# Side-chain changes in a minibinder against an HPt domain protein

The surface covered by the binder was mostly helical, with a patch of leucine, isoleucine and tyrosine side chains beside a stretch of small residues and charged groups around the edges. It belonged to an HPt domain-containing protein from Desulfovibrionaceae, and the sequence used may be a single domain of that protein.

Target sequence: MDYSENKINTVFIESALIDLVPILIETLSKELTDMEMLLRSGKFADLQELNHSSRGAALTYGFDGYAEILIDVKKAVTNGDIEIAKSLLGQLQNMLGTVEFRSAE

Starting minibinder, 89 residues: MEPELVQILAALIRRIIRHELSGSEAASALRLFYRHLAYKYGLTEDEVEEFVRENLENPRVREVAGHARDDYYELFRRARREFRRRRRR

A model of the two together, with the target as the first chain:
């Protein structure tokens, strides 16, 4: 069984929050694209502010795996490891494309 | 407003408290709620702000926030400022 390719990143949240998931995904996807542009432009302070904001949204909606990788992006950028940061942003893109949100009820 | 919307707000506050979010993290999460109201219900900016202000005192919301920091009203005011700022395009 290949967890890396077919892993379902399932997030369970309150039924009350399910309707906000499309807005969450759209927002995180746009912010990820912006982080990629900021990284390429060397605008690291702006990138870290956006990263922090994206992390808050992800945690609030139970997307903990996304939030954990955002921490790694912050560390990579802080250390000047630009190629690592690019790789991590790619992992976030894959997570957005494969995540499923389901009601805990 | 609608009981469903109050339940959404209460769930968001519970999660903000659970993760001990503050500053821009909490504001970001609440901004998504403001976008949901504006988009799905056709609410104006003023109507969204009025709904949130009125429902911060809702007993169901306050019950969830029972162990919250005294500044959760400030979190909503900050989220409102961020929502207004981003609307300028």
């Amino acid at each position: 069984m290949d967890y890396s390719e077919n892993k379902i990143n399932t997030v369970f949240i309150e039924s009350a929050l399910i309707d906000l998931v499309p807005i969450l995904i759209e927002t995180l996807s746009k912010e990820l694209t912006d982080m990629e542009m900021l990284l390429r432009s060397g605008k690291f302070a702006d990138l870290q502010e956006l990263n922090h904001s994206s992390r808050g949204a992800a945690l609030t909606y139970g997307f903990d795996g996304y939030a954990e990788i955002l921490i790694d992006v912050k560390k990579a950028v802080t250390n000047g490891d630009i190629e690592i940061a690019k790789s991590l942003l790619g992992q976030l893109q894959n997570m957005l494309g494969t995540v499923e949100f389901r009601s805990a009820e | 407003m609608e009981p469903e919307l109050v339940q959404i707000l209460a769930a968001l506050i519970r999660r903000i408290i659970r993760h001990e979010l503050s500053g821009s993290e909490a504001a970001s999460a609440l901004r998504l709620f403001y976008r949901h109201l504006a988009y799905k219900y056709g609410l104006t900016e003023d109507e969204v702000e009025e709904f949130v202000r009125e429902n911060l005192e809702n007993p169901r919301v306050r019950e969830v926030a029972g162990h919250a920091r005294d500044d959760y009203y400030e979190l909503f005011r900050r989220a409102r400022r961020e929502f207004r700022r981003r609307r300028r395009r």

The binder met this surface with its first two helices and the loop between them. Its first helix lay against target A16, L17 and L20, its loop crossed target G56 and L59, and its second helix ran from target H52 and S53 toward T27 and I23. All structures and binding outcomes here were estimated by computation, and none was measured. Each mutant was made from the best design so far, called the parent, and every change refers to a binder residue.

1. With R15G, the binder was expected to bind about as tightly as before. In the first helix, R15 had formed a salt bridge with target E14 and rested against target T60, hydrogen bonding to its backbone. Glycine kept only a glancing contact with T60. Exposed polar interactions compete with water, which may explain why losing these cost so little. The parent was retained.

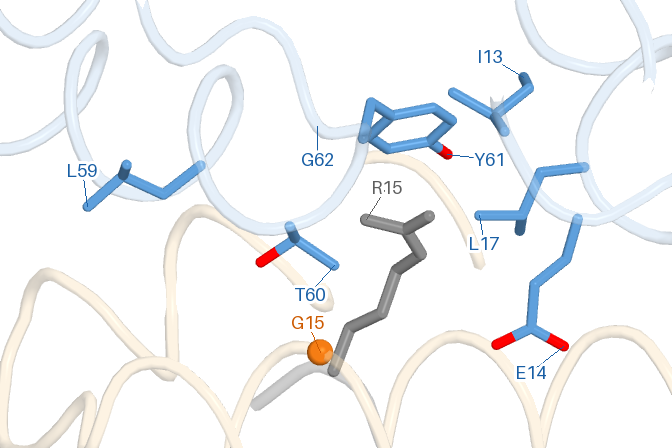
R15G is shown with the old side chain in gray, the new residue in orange and target residues, including E14, L17 and T60, in blue. These views use one predicted model apiece and draw its polar contacts as dashes; the description keeps to bonds found in a majority of the models.

2. Predicted binding strength for the S28L+A29M mutant was lower than for the parent. In the second helix, S28 had hydrogen bonded to the side chain and backbone of target S53, while A29 sat against target T60. The mutant could not be placed reliably on the target. Leucine lacks serine's hydroxyl, and methionine needs more room than alanine, so either could have been responsible.

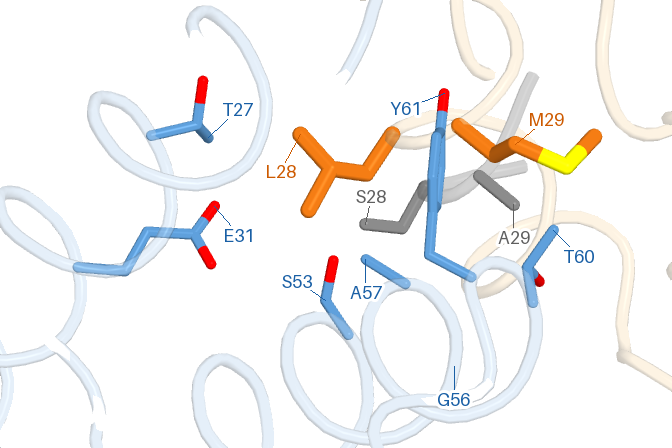
S28L+A29M is shown with target S53, G56, A57 and T60.

3. The model suggested that R14H+L21D left affinity lower than before. Binder R14, in the first helix, had only grazed target E14, whereas L21 in the loop lay against target G56 and L59. No dependable bound structure emerged. A carboxylate on that nonpolar spot was a plausible cause, although the changes were not separated.

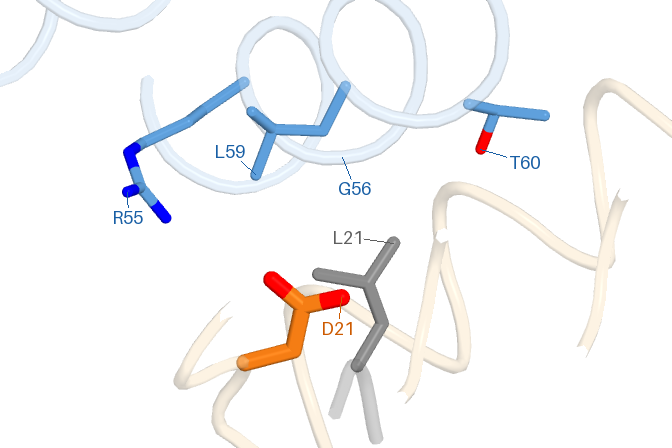
L21D is shown with target R55, G56, L59 and T60.

4. E4G+A29N was predicted to diminish affinity. Binder E4, early in the first helix, had been close to the like-charged target D19, so removing it might have relieved repulsion. Any such benefit could have been outweighed by glycine loosening the helix or asparagine crowding target T60. The mutant's placement was too uncertain to tell.

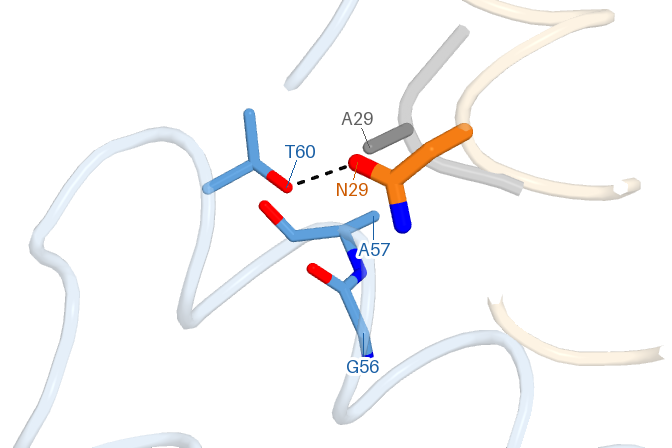
A29N is shown with target G56, A57 and T60.

5. Computed affinity after I8F+R35Q stood below that of the parent. I8 in the first helix had nestled against target A16 and L20, and R35 in the second had hydrogen bonded to target T27. Phenylalanine is also hydrophobic but has a different shape, while glutamine has less reach than arginine. Without a trustworthy complex, neither could be singled out.

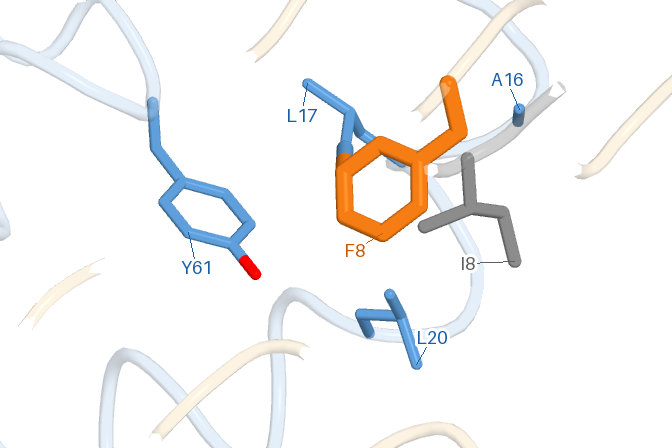
I8F is shown with target A16, L17, L20 and Y61.

6. With R18Q+A29E, the binder was expected to bind less tightly. R18 in the first helix had merely brushed target E14, whereas binder A29 lay directly against target T60. The new contacts could not be established, but glutamate probably brought both bulk and a poorly solvated charge into a space suited to a methyl group.

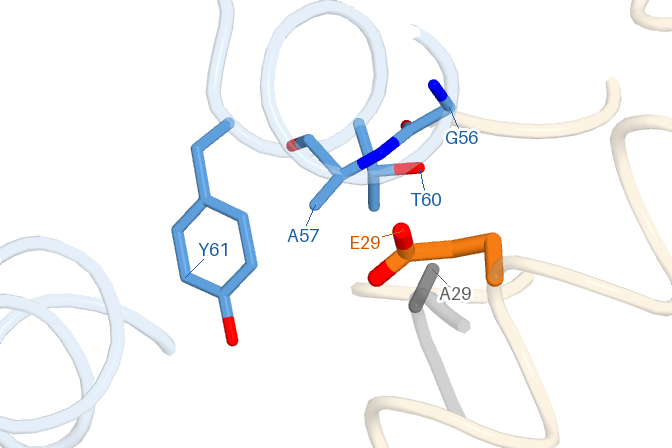
A29E is shown with target G56, A57, T60 and Y61.

7. Modelled binding strength for the R15I+L32N mutant was lower than for the parent. L32 in the second helix had fitted among target L24, T27 and Y61, and the mutant had no well-defined position on the target. Since glycine had already replaced binder R15 at little cost, suspicion fell on polar asparagine in a largely hydrophobic site, though isoleucine may have had its own effect.

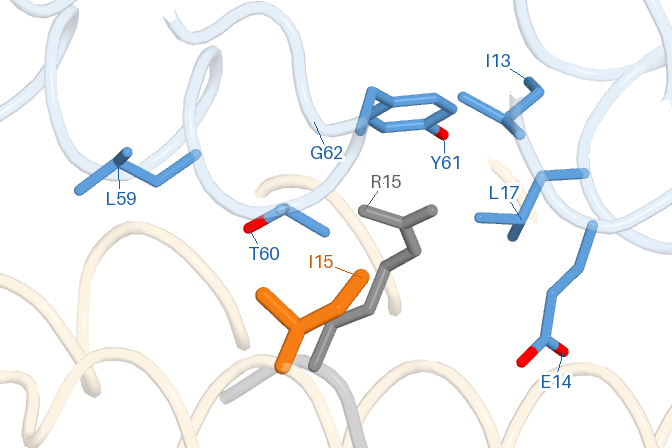
R15I is shown with target E14, L17, L59 and T60.

8. The model suggested that F33K left affinity lower than before. F33 in the second helix had made only marginal contact with target L20 and Y61, and the lysine mutant gave no reliable complex, so the contacts did not explain the loss. The ring may have supported the binder's own fold, or a charge may have been unwelcome beside the hydrophobic patch.

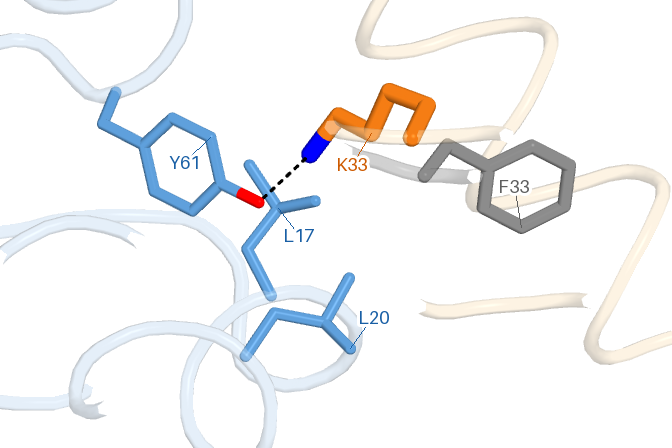
F33K is shown with target L17, L20 and Y61.

9. S22D+R35K was predicted to enhance affinity. In the binder's loop, S22 had lacked a consistent partner, whereas D22 lay against target H52 and hydrogen bonded to it. In the second helix, K35 preserved arginine's hydrogen bond to target T27 and added contact with target I23. Aspartate is a good acceptor for histidine, and lysine's methylene groups suit an aliphatic neighbor, so either change could have helped. Both were carried forward in the new parent.

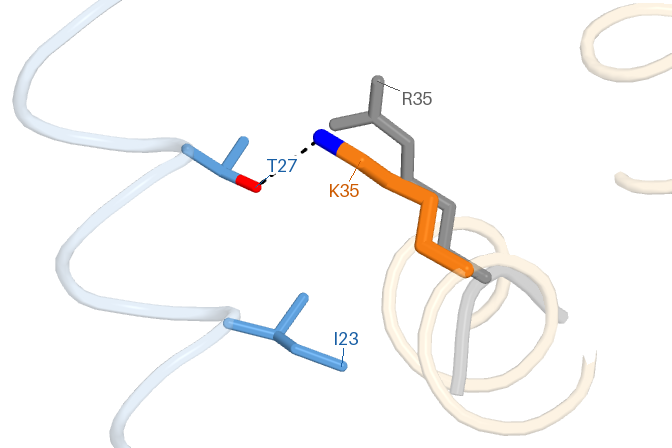
R35K is shown with target I23 and T27.

10. Computed affinity after L21R+E25R stood far below that of the parent. Binder L21 had covered target G56, while E25 in the second helix touched target H52 and G56 and formed a salt bridge with target R55. No convincing bound arrangement remained. The arginines may have crowded this shallow surface or been repelled by R55.

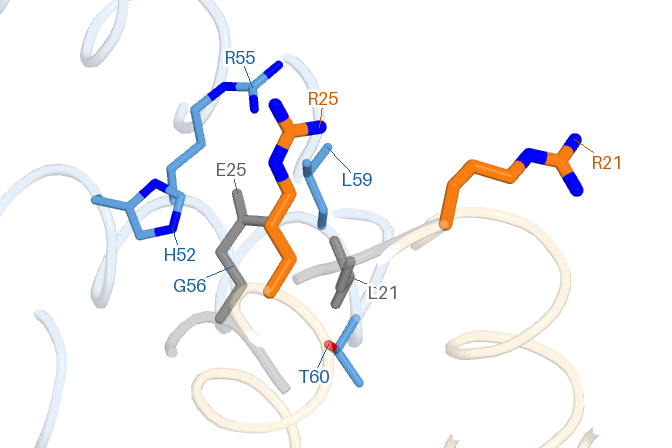
L21R+E25R is shown with target H52, R55, G56 and L59.

11. With L12K, the binder was expected to bind much less tightly. L12 in the first helix had been seated against target L17 and Y61, and the mutant could not be positioned with confidence. This single change pointed to a need for a nonpolar side chain here, probably because lysine's charge would lose its water without gaining a partner.

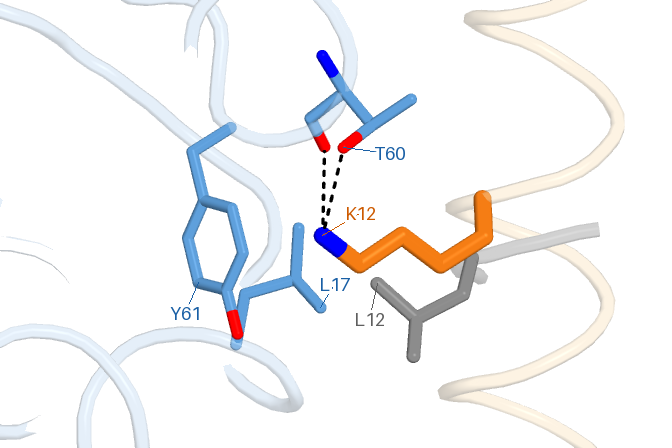
L12K is shown with target L17, T60 and Y61.

12. Predicted binding strength for the E25Q mutant was higher than for the parent. Glutamine stayed against target H52 and G56 but exchanged the salt bridge with target R55 for a hydrogen bond to the H52 backbone. Binder S28 also lost its bond to the target S53 side chain. Unlike a carboxylate, an amide can donate to a backbone carbonyl, and it is cheaper to bury, which may explain the net gain. This mutant became the parent.

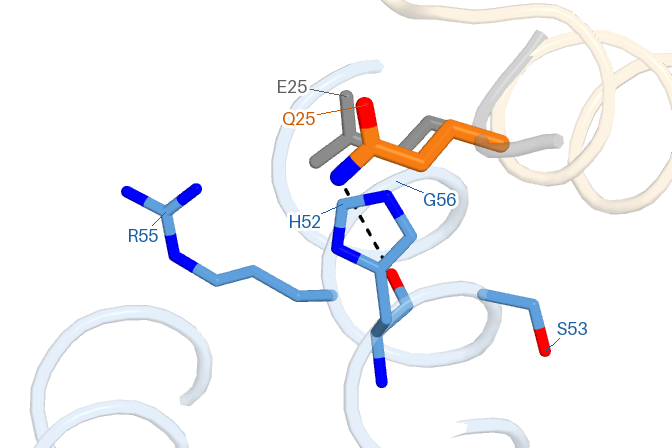
E25Q is shown with target H52, S53, R55 and G56.

13. The model suggested that I8E+A29H left affinity far lower than before. Binder I8 had covered target A16 and L20, and binder A29 had abutted target T60. The mutant's contacts were unresolved. A charge on the hydrophobic patch and a ring in alanine's small space were both plausible causes.

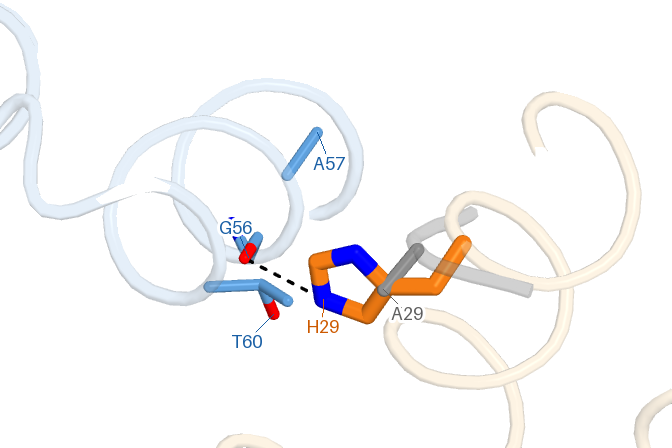
A29H is shown with target G56, A57 and T60.

14. S28N+L32W was predicted to diminish affinity greatly. Binder N28 lost serine's hydrogen bond to the target S53 backbone and only skimmed target E31, S53 and A57. Where binder L32 had reached target I23, L24, T27 and Y61, tryptophan kept just T27. Binder I8 also parted from target L20, and binder K35 from target I23, as though one or both larger side chains had propped the interface open.

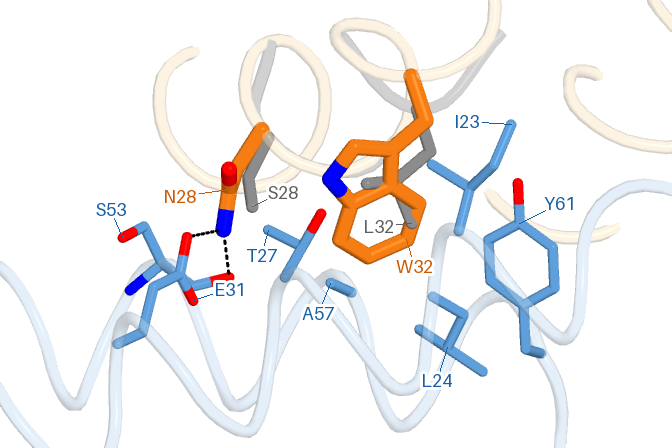
S28N+L32W is shown with target I23, L24, T27, S53 and Y61.

15. Computed affinity after A11L+H36Y stood above that of the parent. In the first helix, A11 had touched target L17, whereas leucine leaned against target E14. In the second, Y36 kept histidine's target neighbors, D19, L20 and I23. Both replacements offered more nonpolar surface to bury, but the contacts did not reveal which mattered more. The pair was carried forward.

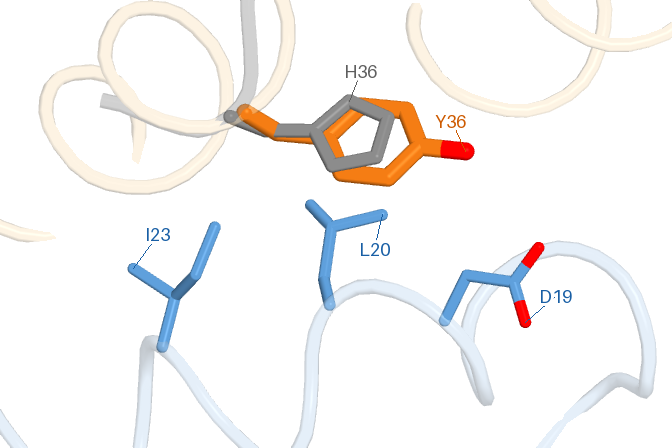
H36Y is shown with target D19, L20 and I23.

16. With Y36A, the binder was expected to bind far less tightly. Alanine still reached target L20 but no longer D19 or I23. The binder's A29 backbone also lost a hydrogen bond to target Y61, and its F33 lost contact with target L20. The ring therefore seemed both to cover the patch and to steady nearby contacts, although this did not establish tyrosine's advantage over histidine.

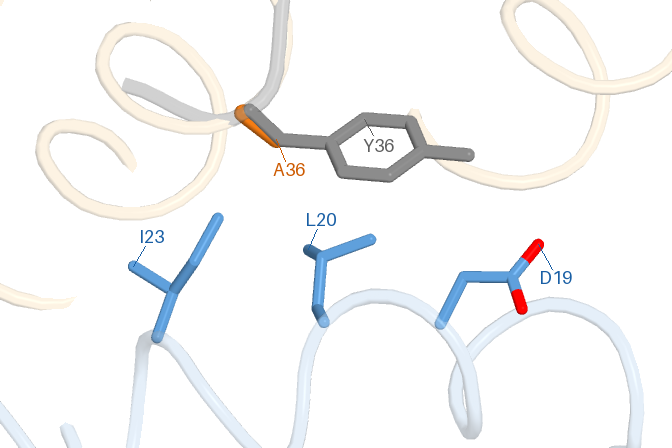
Y36A is shown with target D19, L20 and I23.

17. Modelled binding strength for the A29L+R85Q mutant was far lower than for the parent. Binder L29 touched target T60 and Y61, but the hydrogen bond from its backbone to Y61 was gone. Binder L12 and L32 also separated from target Y61, and binder F33 from target L20. Position 85, in the binder's fifth helix, had no persistent target contact before or after, so the likeliest explanation was that leucine wedged the surfaces apart.

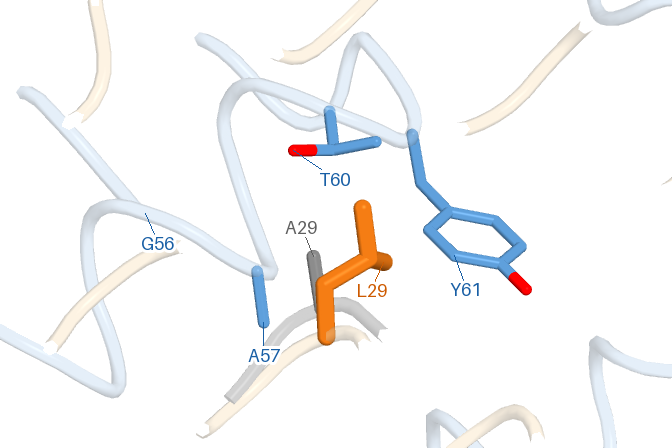
A29L is shown with target G56, A57, T60 and Y61.

The best design was mutant 15, which carried A11L+S22D+E25Q+R35K+H36Y. It was predicted to bind far more tightly than the starting design, with a confidently modelled interface.

Final sequence: MEPELVQILALLIRRIIRHELDGSQAASALRLFYKYLAYKYGLTEDEVEEFVRENLENPRVREVAGHARDDYYELFRRARREFRRRRRR

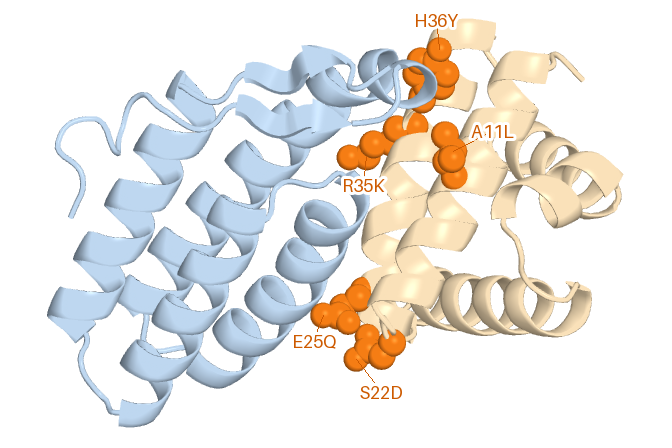
The whole final complex is shown with the target in pale blue, the binder in pale orange and the side chains that differ from the start as orange spheres.

Overall, the predictions favored nonpolar cover for target L17, L20, I23, L24 and Y61, supplied by binder I8, L12, L32, F33 and an aromatic ring at position 36. Single changes supported positions 12, 33 and 36 most directly. Beside target S53 and T60, they favored small binder residues, serine at 28 and alanine at 29. Every larger replacement there fared worse, although each came with a second change.

Toward the edges, the predictions favored neutral glutamine at binder position 25, bonded to the target H52 backbone. Binder D22 and K35, reaching target H52 and T27 respectively, were supported only as a pair, and binder L11 only together with Y36. Salt bridges appeared dispensable at binder positions 15 and 25. The changes to avoid, on these predictions, were charged or strongly polar side chains in place of the hydrophobic ones, extra bulk at binder positions 28, 29 and 32, and removal of the ring at 36.